Student: What surface does the binder cover on this target, an ImmA/IrrE family metallo-endopeptidase from Chloroflexota?

Target: MPATLTKDEEKLITALAEQIIDNYDFHEPPVPIEQILKSPPPNLLGAIDISDLSLVFGIGEHHHEYRMAVARLLYREICRQESINGGNMPYSKEAAHLFAAALLIPQKWIARATRWPWVTLINISEKFQVPEYTMAARLAQLGRNVRGMD

Starting binder, an 84-residue minibinder: MSEELKKIKEFLLKSKDGISGQLLKLQFAVFKYVVEEDGYDKEEAKEILELFERIYEKHKKEFDKETKKFMDSSIKDLKKLLKQ

Backbone model:
Amino acid sequence: MPATLTKDEEKLITALAEQIIDNYDFHEPPVPIEQILKSPPPNLLGAIDISDLSLVFGIGEHHHEYRMAVARLLYREICRQESINGGNMPYSKEAAHLFAAALLIPQKWIARATRWPWVTLINISEKFQVPEYTMAARLAQLGRNVRGMD
Amino acid sequence: MSEELKKIKEFLLKSKDGISGQLLKLQFAVFKYVVEEDGYDKEEAKEILELFERIYEKHKKEFDKETKKFMDSSIKDLKKLLKQ
């Protein structure tokens, strides 16, 4: 079973995701994770040409799940680099999932997106390009409810 | 097959004319991550690994040293995991 995260670990992981959003100057959903891959943190997979990335992140089935997998991989690689540099980022499947959710569903963007009473789980999941179960879990974490969460 | 693996397989089948080393490395890294962390159907993972190997061997001479090192090491790791 995956380990339960402490409150301090949750804050640390969330802060990292927010720092990345700020560092790349992202402002609107969906989070363009391909731009992180184009100019990645040092020693992470190398830079990838933009035309190649459009072949992967274009419209298609399974897009939302793939984006989450990339975000989780990114966290594992960040943890690996932190370990080499003497850092202490916690790694677990739960930590990677929290990071990916916080990165792809930023708290301040979700607050703005959920102010309308007609917002549904399907609609907001499509706006953020994440799986519905991921969005439902994130909304519950943030104390928010939209139509279709039952 | 997981949705992530379905997308990767779909992409590999469409990569008949070539793929950059960095993109192949990314796709393999995601594939390996999903297999290692999320669980897998053994036969489905082997099928995708064979597609990766076919593409890699076809274009290997075109890739830089770091991509080859990553691919060789990562394929070895994944074959060991899938042997179980």
């Amino acid at each position: 079973m995956p380990a339960t995260l402490t409150k301090d670990e949750e804050k640390l992981i969330t802060a990292l995701a927010e720092q990345i959003i700020d560092n790349y100057d992202f402002h609107e959903p969906p989070v363009p994770i391909e731009q992180i891959l184009k100019s990645p943190p040092p020693n992470l997979l190398g830079a990838i040409d933009i035309s190649d990335l459009s072949l992967v992140f274009g419209i298609g089935e399974h897009h939302h799940e793939y984006r989450m997998a990339v975000a989780r991989l990114l966290y594992r690689e960040i943890c690996r680099q932190e370990s080499i540099n003497g850092g202490n980022m916690p790694y677990s499947k739960e930590a990677a999932h929290l990071f990916a959710a916080a990165l792809l569903i930023p708290q301040k963007w979700i607050a703005r997106a959920t102010r309308w009473p007609w917002v549904t789980l399907i609609n907001i999941s499509e706006k953020f390009q994440v799986p519905e179960y991921t969005m439902a879990a994130r909304l519950a974490q943030l104390g928010r409810n939209v139509r279709g969460m039952d | 097959m997981s949705e992530e693996l379905k997308k990767i397989k779909e992409f590999l089948l469409k990569s008949k004319d070539g793929i950059s080393g960095q993109l192949l490395k990314l796709q393999f890294a995601v594939f390996k991550y999903v297999v290692e962390e999320d669980g897998y159907d053994k036969e489905e993972a082997k099928e995708i690994l064979e597609l990766f190997e076919r593409i890699y061997e076809k274009h290997k001479k075109e890739f830089d040293k770091e991509t080859k090192k990553f691919m060789d090491s990562s394929i070895k790791d994944l074959k060991k995991l899938l042997k179980q």

Tutor: Its first two helices cover a nonpolar patch around the target's V56 and Y66, flanked by H62 and E65 on one side and by R72, R76 and K93. Every structure and every gain, loss or tie here is computed, not measured.

Student: Binder Q27 touches target V56 and hydrogen-bonds to Y66. Predict the consequence of Q27M.

Tutor: Probably much weaker engagement than the template, our best design so far. No reliable pose emerges, perhaps because methionine cannot replace that hydrogen bond.

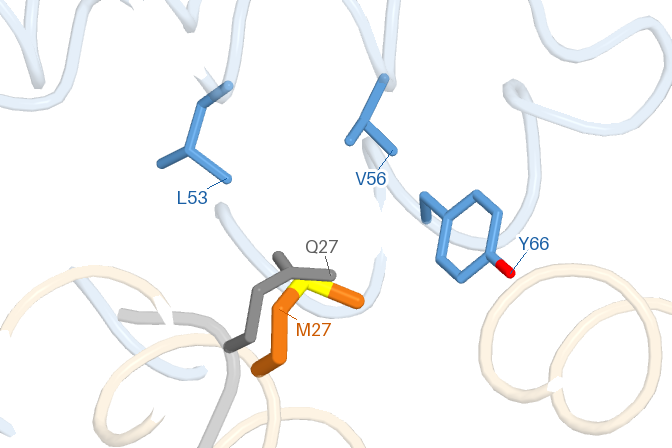
Q27M near target L53, V56 and Y66, with the old side chain gray, the new one orange and target residues blue. In every panel, a dashed line is a polar contact in that particular model; some don't hold up in repeat predictions, and the text doesn't count them.

Student: Binder D38 forms a salt bridge with target R72. How does binding shift, if at all, with D38S?

Tutor: It shifts sharply downward in the prediction. Serine finds no stable partner, and binder K7 leaves target H63. The missing charge probably matters.

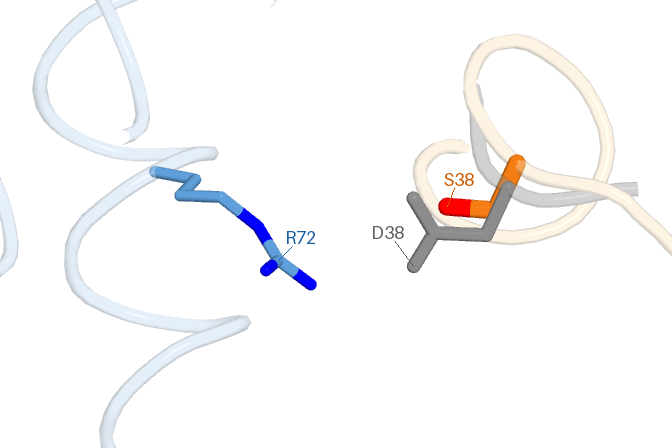
D38S beside target R72.

Student: Is D38A, at that same salt bridge, likely to hurt?

Tutor: Yes, it likely hurts badly, and the pose is uncertain. Both substitutions suggest that R72 needs an acidic partner here.

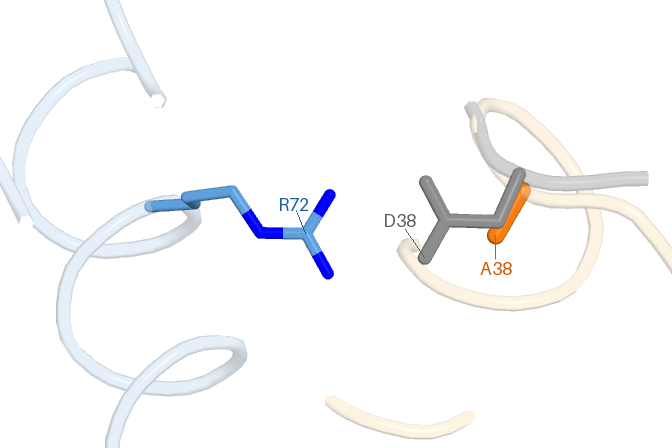
D38A, overlaid on the earlier design's pose, beside target R72.

Student: Binder V34 grazes target A69. What do you predict for V34Y?

Tutor: Probably far weaker engagement, with no trustworthy placement. Tyrosine may be too bulky for the space.

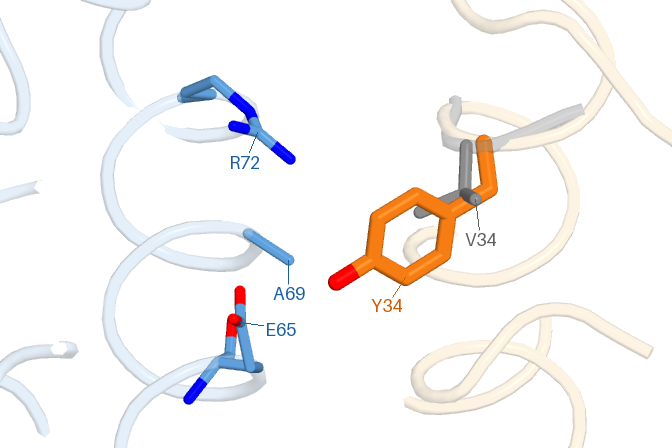
V34Y near target E65, A69 and R72.

Student: Binder A29 just brushes target L45 and L73. Does binding shift with A29N?

Tutor: Predicted binding falls steeply, and the model cannot settle on a pose. A larger, polar amide may sit poorly against those leucines.

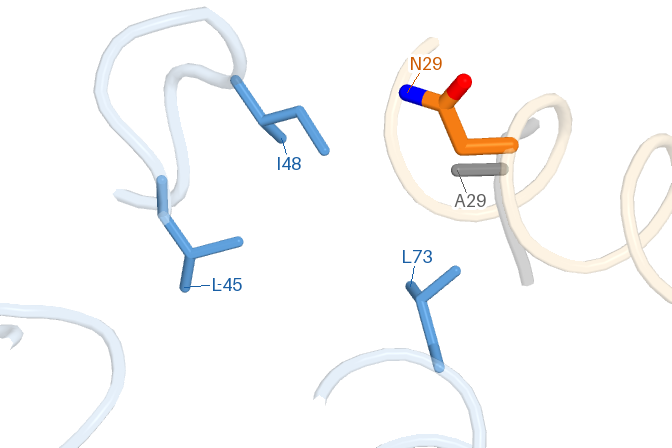
A29N near target L45, I48 and L73.

Student: Binder E37 pairs with target R76 and hydrogen-bonds to Y91 and, through backbone, K93. Would E37D hurt?

Tutor: Yes, it likely hurts greatly. Aspartate keeps the backbone bond and pairs with K93, but loses R76 and Y91, apparently for lack of reach. Binder D38 also loses R72, and binder K7 slips off H62 and H63.

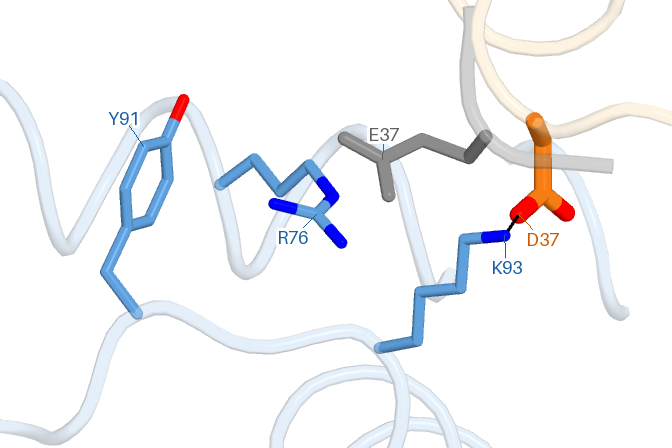
E37D with target R76, Y91 and K93.

Student: Binder K7 lies against target H62, H63 and Y66 and hydrogen-bonds to the V56 backbone. Predict the effect of K7Y.

Tutor: Probably stronger engagement, so this variant becomes the template. Tyrosine keeps those contacts and adds the target's loop residues G60 and E61. A flat ring may fit this surface better than a flexible lysine.

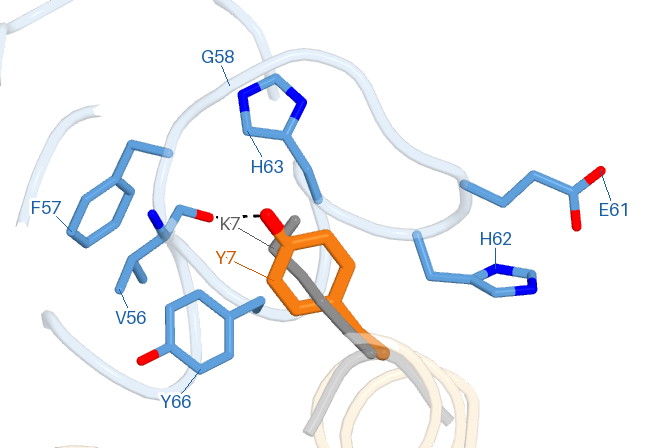
K7Y among target V56, F57, G58, E61, H62, H63 and Y66.

Student: Binder L26 rests on target L37 and I48. Which way does L26Y move binding?

Tutor: Far downward, in the prediction. Tyrosine keeps both partners and adds target L45, and further contacts appear elsewhere, so contacts don't explain the loss. Its bulk or hydroxyl may suit this nonpolar spot poorly.

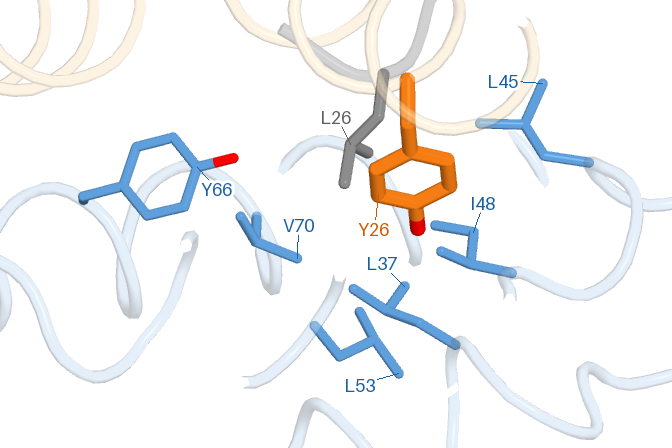
L26Y among target L37, L45, I48, L53, Y66 and V70.

Student: Returning to binder E37, with its links to target R76, Y91 and K93, is E37Q likely to hurt?

Tutor: Yes, severely, by the model's estimate. Glutamine holds no lasting contact, and binder D38 again loses R72. Taken with E37D, this suggests that both charge and length count.

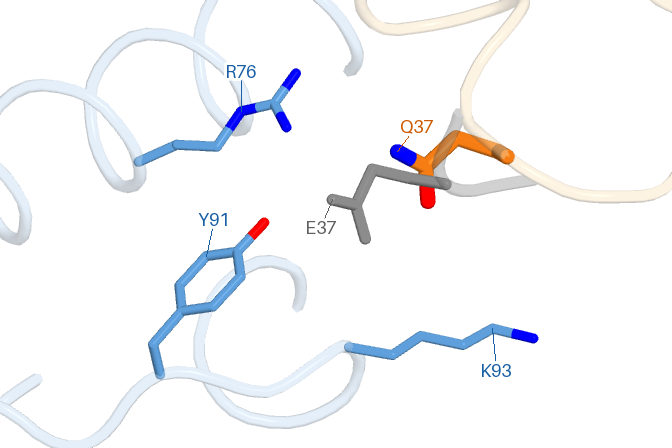
E37Q with target R76, Y91 and K93.

Student: Binder E3 touches target E65 and hydrogen-bonds to H62. What follows from E3K?

Tutor: Probably stronger engagement, and the template now carries K7Y+E3K. Lysine gives up the hydrogen bond but still touches both residues and forms a salt bridge with E65. Turning like charges into an opposite pair plausibly explains the gain.

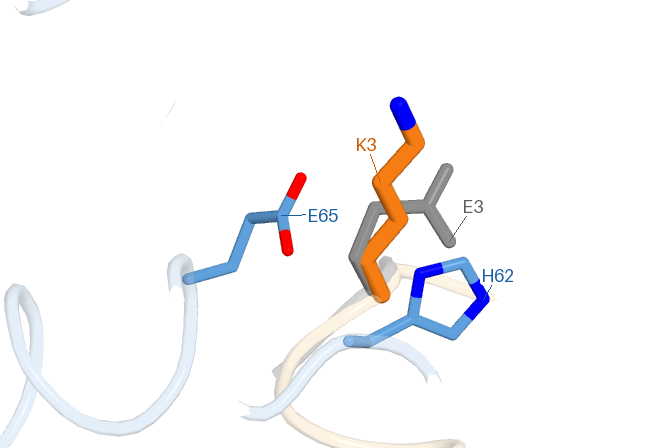
E3K beside target H62 and E65.

Student: Binder V30 sits against target Y66. How does binding respond to V30S?

Tutor: It is predicted to drop a long way. Serine still touches Y66, but a small polar group probably covers the ring less well than valine does.

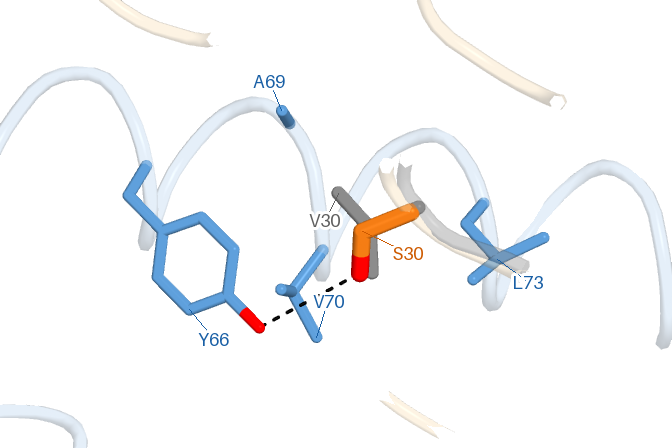
V30S near target Y66, A69, V70 and L73.

Student: In the current template, binder Q27 touches and hydrogen-bonds to target Y66. Could Q27E hurt?

Tutor: No, the interaction probably stays about the same, so the template keeps Q27. Glutamate preserves both contacts. Set against Q27M, this points to the hydrogen bond as the useful feature.

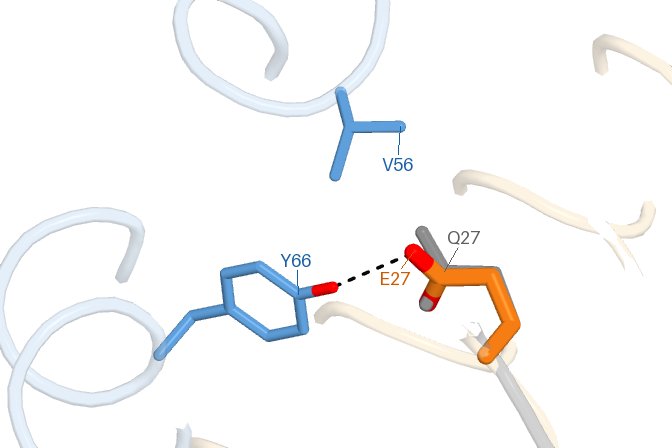
Q27E beside target V56 and Y66.

Student: Binder Y7 now hydrogen-bonds to the target's V56 and I59 backbones and touches V56, G60 through H63, and Y66. Predict the consequence of Y7F.

Tutor: Probably no real change in engagement, and Y7 stays. Phenylalanine loses the hydrogen bonds but retains most of the packing, so the hydroxyl seems dispensable.

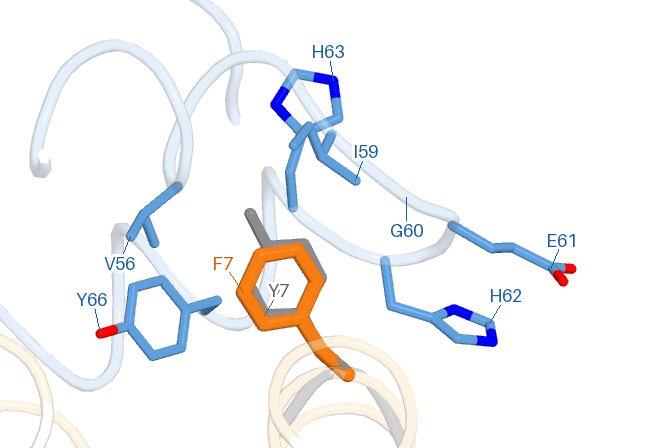
Y7F among target V56, I59, G60, E61, H62, H63 and Y66.

Student: Starting from that same tyrosine and its contacts, does Y7H shift binding?

Tutor: It isn't predicted to shift appreciably, and the template is unchanged. Histidine keeps the V56 backbone bond and touches H62, H63 and Y66, while binder S20 gains a hydrogen bond to target D52. Lysine had the same partners at position 7, so ring shape may matter more than the extra loop contacts.

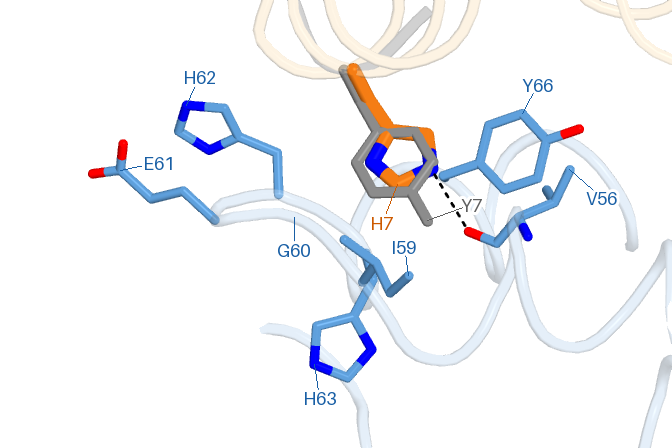
Y7H among target V56, I59, G60, E61, H62, H63 and Y66.

Student: Binder F70, in helix 4, has no persistent contact with the target. Is F70N likely to hurt?

Tutor: Yes, it likely does. Asparagine has no persistent contact either, so the interface offers no explanation. Phenylalanine might support the binder's own fold.

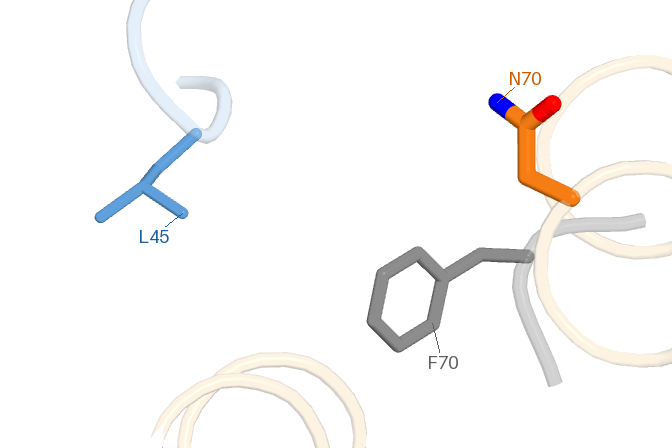
F70N with target L45.

Student: What do you expect from V30A, where the binder's valine meets target Y66?

Tutor: Probably weaker engagement, though the loss is smaller than with serine. Alanine still touches Y66, suggesting that lost bulk is costly and added polarity costlier still.

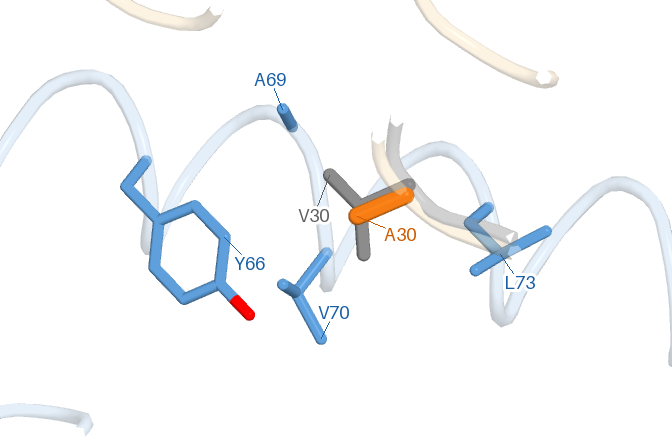
V30A near target Y66, A69, V70 and L73.

Student: Which design comes out best overall?

Tutor: The K7Y+E3K variant, predicted to bind far better than the starting design, with a confidently modelled interface.

Its sequence: MSKELKYIKEFLLKSKDGISGQLLKLQFAVFKYVVEEDGYDKEEAKEILELFERIYEKHKKEFDKETKKFMDSSIKDLKKLLKQ

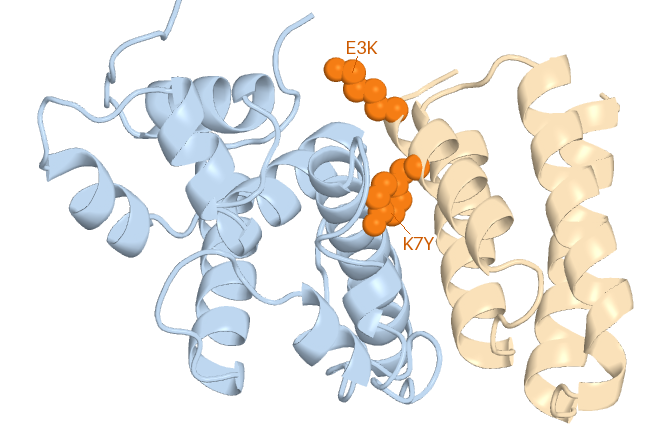
The final complex, with the target pale blue, the binder pale orange and the side chains that differ from the start as orange spheres.

Student: So what does this target want from a binder?

Tutor: On binder helix 1, the predictions favor a positive charge at position 3, facing target E65, and an aromatic ring at 7, against target H62, H63 and Y66. On helix 2, they favor leucine at 26, a hydrogen-bonding glutamine or glutamate at 27 and valine at 30, the last two meeting target Y66. They also favor glutamate at 37 for target R76 and Y91, and aspartate at 38 for target R72.

They argue against neutralizing either of those acids, shortening 37, shrinking 30, putting tyrosine at 26 or 34, or putting asparagine at 29 or 70. Binder F11, L23, Y33 and E36 also contact the target, but no variant tests them.